# Mutations in a minibinder against a family 25 glycosyltransferase

The target is a glycosyltransferase family 25 (LPS biosynthesis) protein from Vibrionaceae.

Target sequence: MFFTVKSIIISLERKSERFLSSQEQLLNIKKLDIEKLSGVDASLSKDHPLMNRYDEAAFYALNGRVAVPGEIGCYSSHYLAWEKCIELNQPIIIFEDDVMVDVDVFEKTVQHASEHIEECGYIRLENYSNKREYNYVVENLDNEQTLVRHIKTPLCMTAYMITPHVAKTFIEKSDRFLYPVDVFIRNVWLHKPTNLWCLSCWFNWRGFRLCDRRKNIPY

Starting binder: MVKIGGYLLDVQVFKNGNLVPVLSTEPLNDNEFIVTYDVDGEEKSKRVNLDDLDIDDDDKYYAIIQGVYEFDYEDDEYHILASLQKL

Predicted starting complex, target first:
Amino acid sequence: MFFTVKSIIISLERKSERFLSSQEQLLNIKKLDIEKLSGVDASLSKDHPLMNRYDEAAFYALNGRVAVPGEIGCYSSHYLAWEKCIELNQPIIIFEDDVMVDVDVFEKTVQHASEHIEECGYIRLENYSNKREYNYVVENLDNEQTLVRHIKTPLCMTAYMITPHVAKTFIEKSDRFLYPVDVFIRNVWLHKPTNLWCLSCWFNWRGFRLCDRRKNIPY
Amino acid sequence: MVKIGGYLLDVQVFKNGNLVPVLSTEPLNDNEFIVTYDVDGEEKSKRVNLDDLDIDDDDKYYAIIQGVYEFDYEDDEYHILASLQKL
């Protein structure tokens, strides 16, 4: 019997080439059972019910600016992925459609994440960055990868694994979209997971290009 | 949550990477707070000056600014994560 992890690639319908590129890479990973999730396109779906959760006045008061429409679309898309996690009632991996993976390395990452996800609740699957991040090494998993606990959680949300319990918590705290979704997730006090001992964990591996830093800077 | 110096403050404390319970956070003035936390049933306190927080330059442009204060005590490594939201 093969162990497989249900995986969701968030992709906009008008960005099909990005989805196909991400899918092509991830299909080489035997442990993944891949499904496309149609993201919320802020440019085309202004009437989508989740777009109405954006509270512009409150967002402005909290952030000193209005949201870029793509930020609300992105938040909405992750919200849909969290609902899917709950529906499936099992841990899943959520990818954005700009993921770049080293297949051999990431195959091991999926295995390690699957072994730790119930204890952690939420695990980032992106490369560890040395830039002014406060991390505690929880465990050396193999010669290339470590499980770390983020003291200060990095931005970016290219790939992560999540349990239904944490997904439910995120949904319960997202009645209004008051921050960009990566800001919401990194600031634990906004969602306070029910497991007080479950902090964000990040697998570190080499040879995978890091998330584009431009995603960390508001437009 | 506590108000300090024009911010809403939330504090988390970590011992060797593990979250420990925060019992209280008390502002002393506009620039300092005391966090009281529990380590295996023993109450401990730490005074923190906002100026001593390590804040990434990129974070200064966000509505919630996160700064870290690192210290060692009795062979254990501690981190205090302060989250500051402008009022």

All structures and binding outcomes described here are computed predictions, not measurements.

## The second strand and the contacts near target Trp189

Round 1 gives the binder glutamate in place of Gln12, which grazes the target's Val188, and glutamate in place of Asp72, which has no lasting contact. Predicted affinity is essentially unchanged, and the starting design remains the incumbent. Glu12 only brushes the target's Val188 and Trp189, and Glu72 gains no partner, so probably little has changed at the interface.

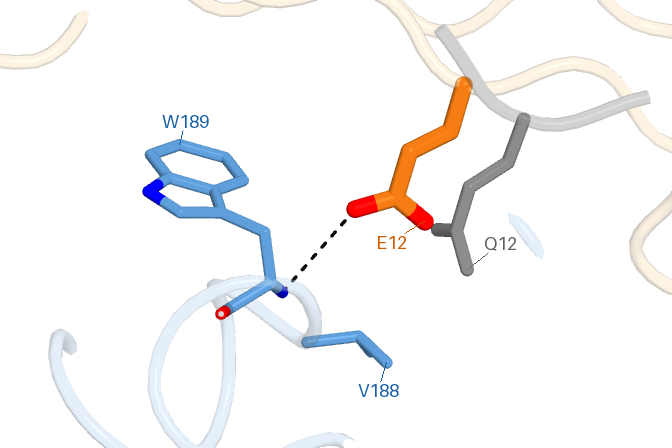
Glutamate in place of Gln12 beside target Val188 and Trp189, with the old side chain gray, the new one orange and target residues blue. Here and below, any dashes link polar atoms that lie close in one sampled model; the text goes by what most predictions agree on, which may be fewer bonds.

Round 2 again puts glutamate in place of Gln12, near the target's Val188, now with glycine in place of Asp75, a loop residue without steady contacts. The predicted effect is neutral, and neither is kept. Glu12 forms a salt bridge with the target's Lys192, but such pairs may earn little when water competes for both charges.

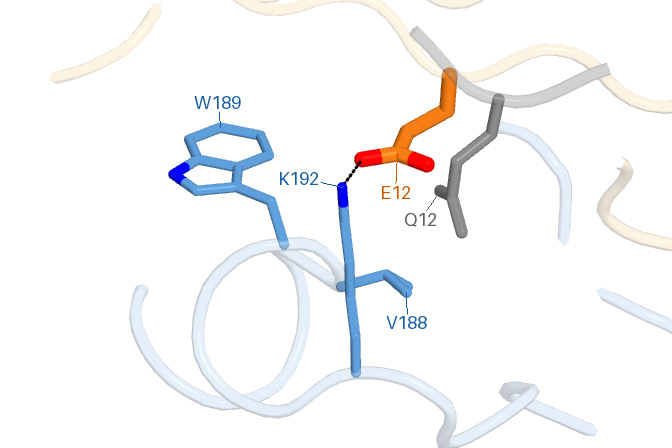
Glutamate in place of Gln12, with target Val188, Trp189 and Lys192.

Round 3 introduces leucine in place of Phe14, which rests on the target's Ile151, and leucine in place of Ile64, which lies against its Tyr179, Asn187 and Trp189. It adds asparagine in place of Glu77, which skims the target's Tyr136. Predicted affinity is far lower. The variant cannot be placed reliably, so its contacts are unknown, though altered hydrophobic shape at two contact sites is a plausible cause.

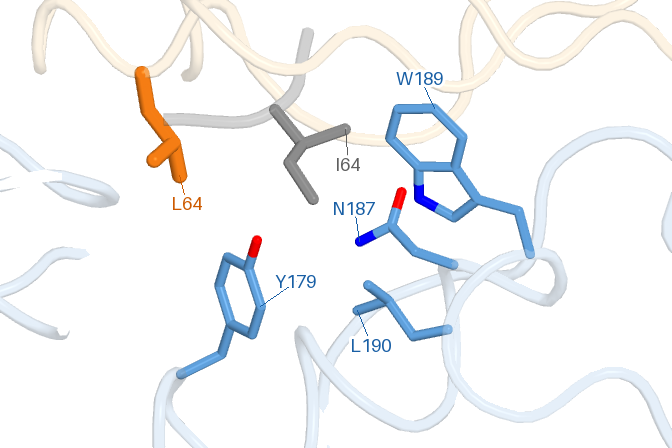
Leucine in place of Ile64, overlaid on the earlier pose, with target Tyr179, Asn187 and Trp189.

## The loop facing target Leu155 and Asn63

Round 4 combines leucine in place of Phe14, the partner of target Ile151, with aspartate in place of Tyr62, which leans on target Leu155. The pair is predicted to weaken binding, and no dependable pose emerges. Both mutations remove an aromatic ring from a hydrophobic contact, and either could be responsible.

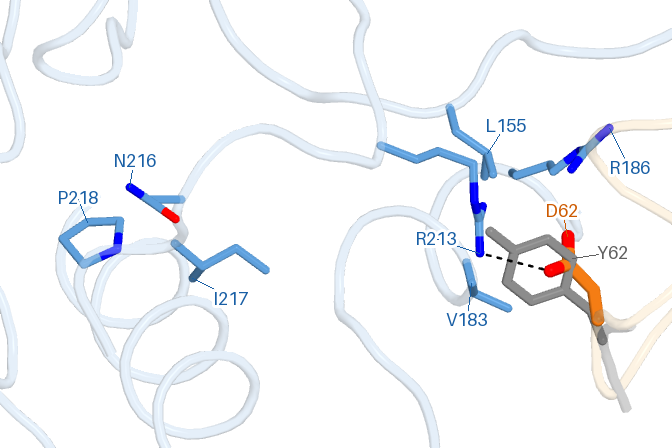
Aspartate in place of Tyr62, with target Leu155, Val183 and Arg186.

Round 5 tests phenylalanine in place of Tyr62, against the target's Leu155, and valine in place of Glu70, at the edge of its Tyr134. The predicted effect is strongly negative, with the pose again uncertain. Because the ring survives, the tyrosine hydroxyl may matter, although Val70 could equally be the cause.

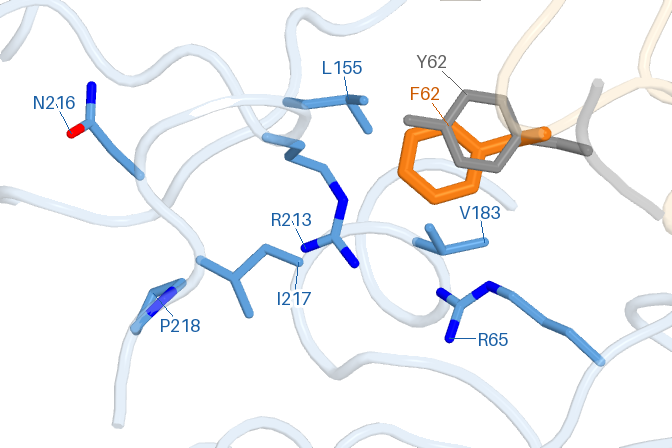
Phenylalanine in place of Tyr62, with target Arg65, Leu155 and Val183.

Round 6 brings tyrosine in place of Asp10, glycine in place of Ala63 and aspartate in place of Ile64. On the target, Asp10 touches Trp189, Ala63 touches Asn63, and Ile64 meets Tyr179, Asn187 and Trp189. Predicted affinity holds about level, and the incumbent stays. Tyr10 keeps the tryptophan contact, while Gly63 only grazes the target. Asp64 rests on target Val183, forms a salt bridge with Arg186 and hydrogen-bonds to Asn187, perhaps offsetting the lost packing.

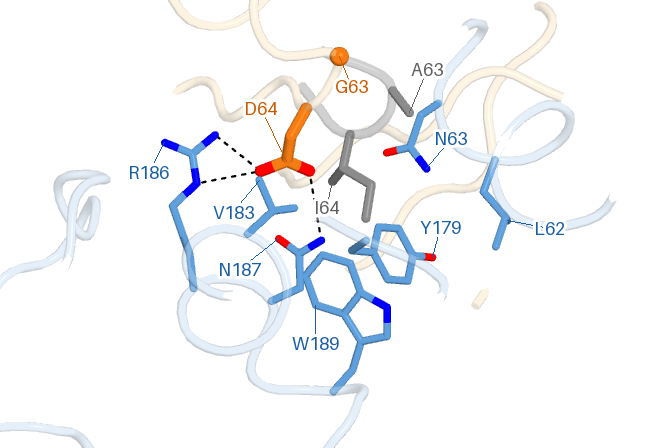
Aspartate in place of Ile64 and glycine in place of Ala63, with target Asn63, Val183, Arg186 and Asn187.

Round 7 uses glutamate in place of Gln12, which skims the target's Val188, with proline in place of Ile65 and glycine in place of Asp75, neither a steady contact. Predicted affinity is much higher, and this variant becomes the incumbent.

The binder shifts, setting Glu12 against target Trp189 and both Phe14 and Leu19 against target Val188. Its Asn16 gains a backbone hydrogen bond to target Arg149. Meanwhile its Asp10 loosens from target Trp189, and its Asp59 loses salt bridges to target Lys152 and Arg186. The other two mutations were neutral in round 2, so Pro65 makes the difference in this background. It has no steady contact itself and may act by restricting the loop's backbone.

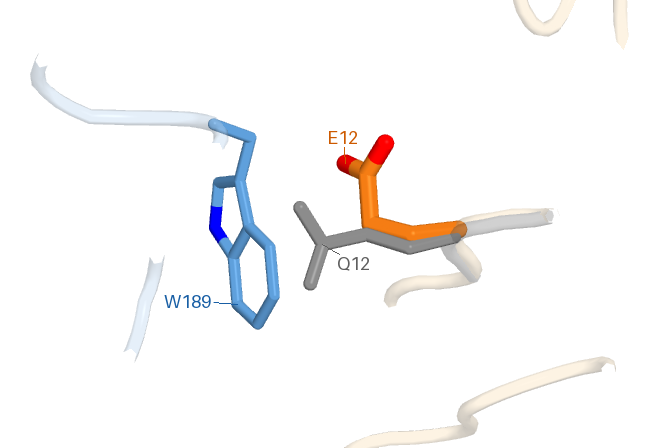
Glutamate in place of Gln12 beside target Trp189, with the old binder overlaid on the new pose.

## The patch around target Trp189 and Lys152

Round 8 places glutamine in place of Asp10, which grazes the target's Trp189, and glutamine in place of Leu81, which lies against its Lys152 and Trp189. The predicted effect is negative. Gln10 packs against the tryptophan and Gln81 hydrogen-bonds to the backbone of target Ile151, but the binder's Phe14 loses target Val188 and its Leu19 loses target Trp189. The new polar contacts, including a salt bridge from Glu12 to target Lys192, apparently cannot replace that hydrophobic cover.

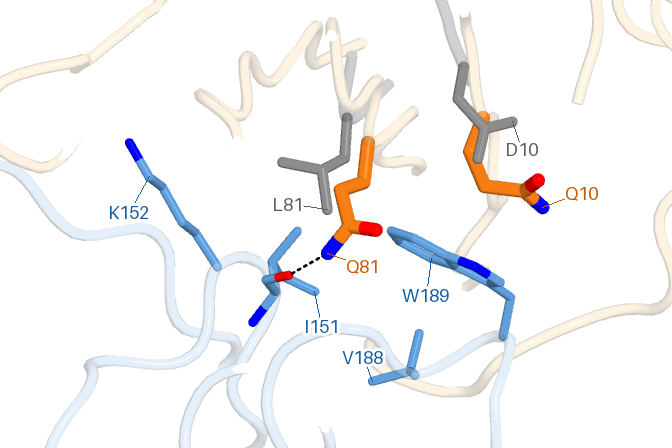
Glutamine in place of both Leu81 and Asp10, with target Ile151, Lys152, Val188 and Trp189.

Round 9 has tyrosine in place of Leu19, alanine in place of Ile64 and glutamate in place of Gln66. On the target, Leu19 covers Val188, Trp189 and Lys192, Ile64 now touches Asn63, and Gln66 lies along Lys152 and hydrogen-bonds to Asn187. Together they are predicted to weaken binding greatly, leaving no trustworthy pose. Added bulk at 19, lost bulk at 64 and loss of the amide donor at 66 are all candidate causes.

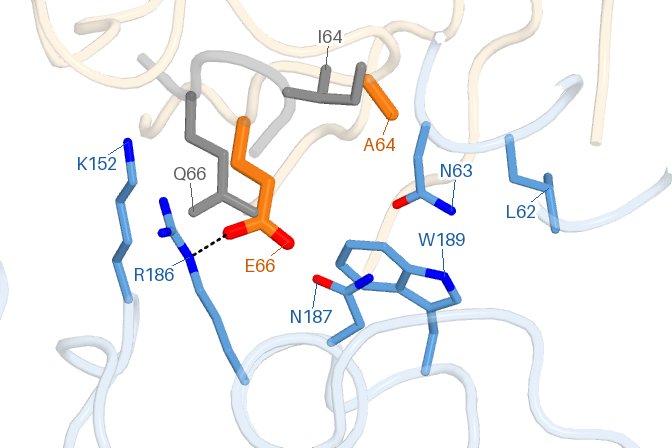
Glutamate in place of Gln66 and alanine in place of Ile64, with target Asn63, Lys152 and Asn187.

Round 10 sets phenylalanine in place of Leu19 and proline in place of Leu81, both neighbors of target Trp189, and leucine in place of Tyr62. That tyrosine now contacts the target's Leu155, Pro180 and Asp182, hydrogen-bonding to Asp182 and, through backbone, to Arg65. Predicted affinity falls steeply, and the pose is unresolved. Leucine lacks the hydroxyl and proline tends to disrupt a strand, but no single cause can be separated out.

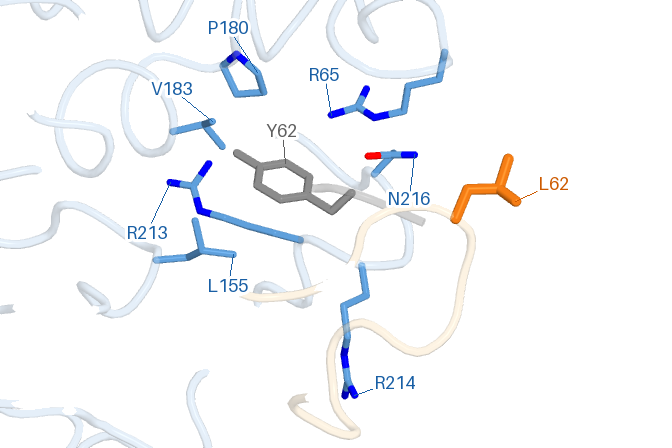
Leucine in place of Tyr62, overlaid on the earlier pose, with target Arg65, Leu155 and Pro180.

Round 11 takes glutamate in place of Leu19, which spans the target's Val188, Trp189 and Lys192. It adds lysine in place of Tyr61 and glutamine in place of Glu70, which brush target Arg65 and Tyr134 respectively. The predicted effect is negative and large. Glu19 pairs with target Lys192, and the binder's Asp59 regains its former salt bridges, yet Glu12 slips off target Trp189 and Phe14 off target Val188. Charge seems a poor substitute for leucine's packing here.

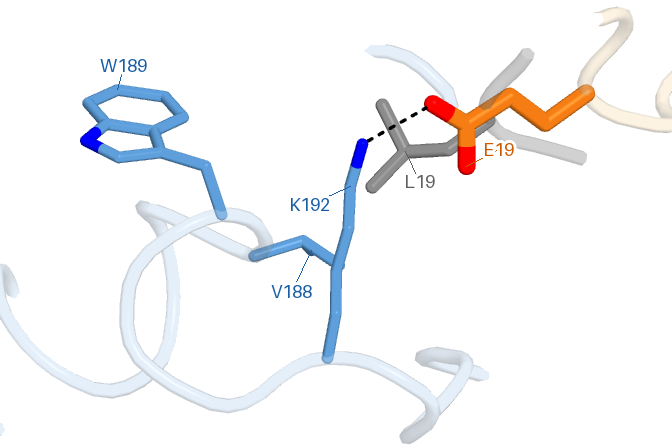
Glutamate in place of Leu19, with target Val188, Trp189 and Lys192.

## The binder's loops and the rim near target Tyr136

Round 12 puts glutamine in place of Glu12, on the target's Trp189, and proline in place of Ala63, which lightly touches its Leu155, Val183 and Arg186. This is predicted to weaken binding substantially. Gln12 retains the tryptophan and Pro63 meets target Asn63, but the binder's Tyr62 loses target Arg65 and Pro180, and its Asp59 loses target Leu155. A second proline may force this loop into a less suitable shape.

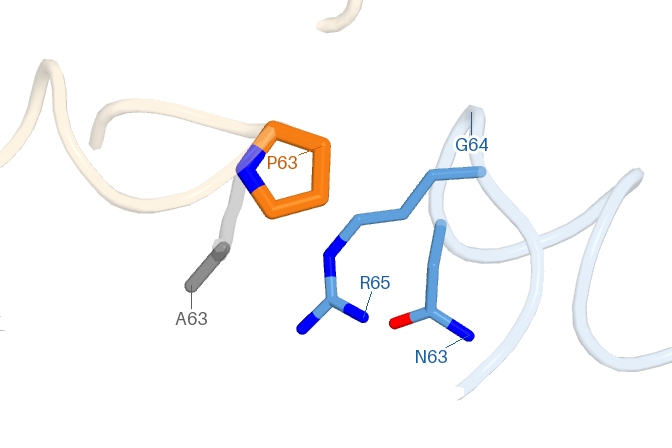
Proline in place of Ala63, with target Asn63, Gly64 and Arg65 and the old binder overlaid on the new pose.

Round 13 introduces aspartate in place of Glu74, aspartate in place of Gly75 and valine in place of Ile80. None of the old residues contacts the target steadily. Predicted affinity is much lower, and no reliable pose is found. Contacts do not explain this, though the binder's own fold may be affected.

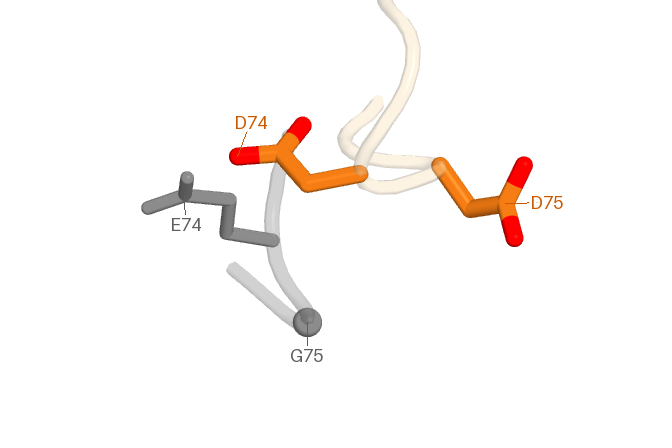
Aspartate in place of both Glu74 and Gly75, with no target residue close enough to draw.

Round 14 pairs leucine in place of Ile4, which has no persistent contact, with glutamine in place of Glu77, which rests on the target's Tyr136. The predicted effect is positive, and both mutations pass into the new incumbent. Leu4 gains no partner, Gln77 only skims target Asn135 and Tyr136, and the binder's Asp56 loses a salt bridge to target Arg132. These contacts leave the gain unexplained.

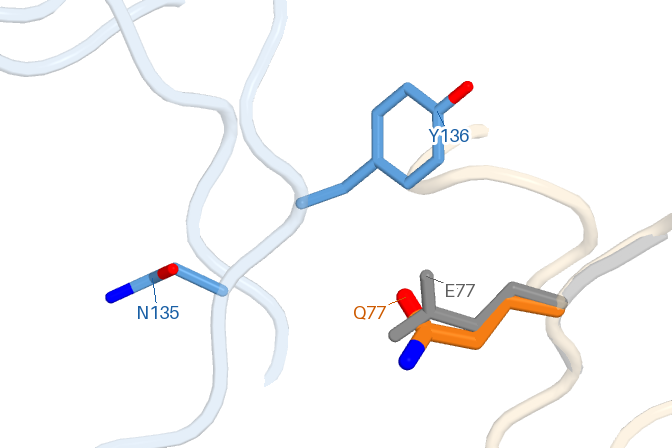
Glutamine in place of Glu77, with target Asn135 and Tyr136.

## The polar center and its neighboring loop

Round 15 tests aspartate in place of Gln66, which lies along the target's Lys152 and hydrogen-bonds to its Arg186 and Asn187. It adds lysine in place of Gln77, near target Asn135 and Tyr136. Predicted affinity is far lower. Asp66 forms salt bridges with target Lys152 and Arg186 but loses Asn187, while Lys77 finds no steady partner. As round 9 also suggests, a neutral amide that both donates and accepts hydrogen bonds may suit this site better than an acid.

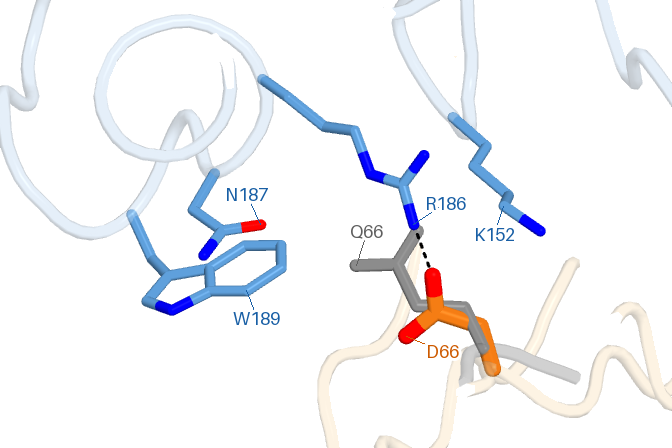
Aspartate in place of Gln66, with target Lys152, Arg186 and Asn187.

Round 16 combines aspartate in place of Tyr62 with tyrosine in place of Ala63. Tyr62 engages the target's Arg65, Leu155, Pro180, Asp182 and Arg214, whereas Ala63 grazes its Leu155, Val183 and Arg186. The combination is predicted to weaken binding. Of those partners Asp62 keeps only Arg65, and Tyr63 reaches Leu155, while the binder's Asp56 and Asp59 lose target Lys152 and Leu155 respectively. A ring one position along apparently cannot reproduce the original network.

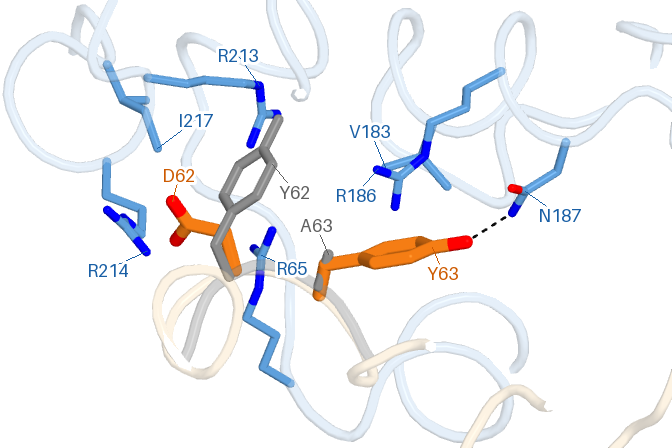
Aspartate in place of Tyr62 and tyrosine in place of Ala63, with target Arg65, Val183, Arg186 and Arg214.

## The resulting interface

The best design comes from round 14 and carries Leu4, Glu12, Pro65, Gly75 and Gln77. Its predicted affinity is far higher than that of the start, and its interface is modelled with confidence.

Final binder: MVKLGGYLLDVEVFKNGNLVPVLSTEPLNDNEFIVTYDVDGEEKSKRVNLDDLDIDDDDKYYAIPQGVYEFDYEGDQYHILASLQKL

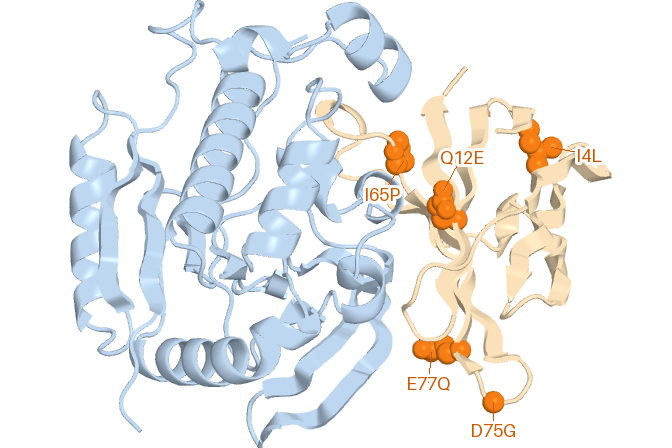
The final complex, with the target pale blue, the binder pale orange and side chains that differ from the start as orange spheres.

The predictions favor hydrophobic cover over the target's Ile151, Val188 and Trp189, supplied by the binder's Phe14, Leu19 and Leu81. They favor tyrosine at binder position 62, offering a ring to target Leu155 and Pro180 and a hydrogen bond to Asp182. At 66 they favor glutamine, which links target Arg186 and Asn187. Proline at 65, alongside Glu12 and Gly75, appears to support this arrangement.

The binder's Asp54, Asp56 and Asp59 pair with target Arg132, Lys152 and Arg214 respectively, and its Val68 and His79 rest on target Tyr134, though none of these positions was varied. The predictions disfavor trading packing or the Gln66 amide for salt bridges, replacing Tyr62, and putting proline at 63 or 81. Each of these was tested alongside other mutations, so the individual preferences remain inferences.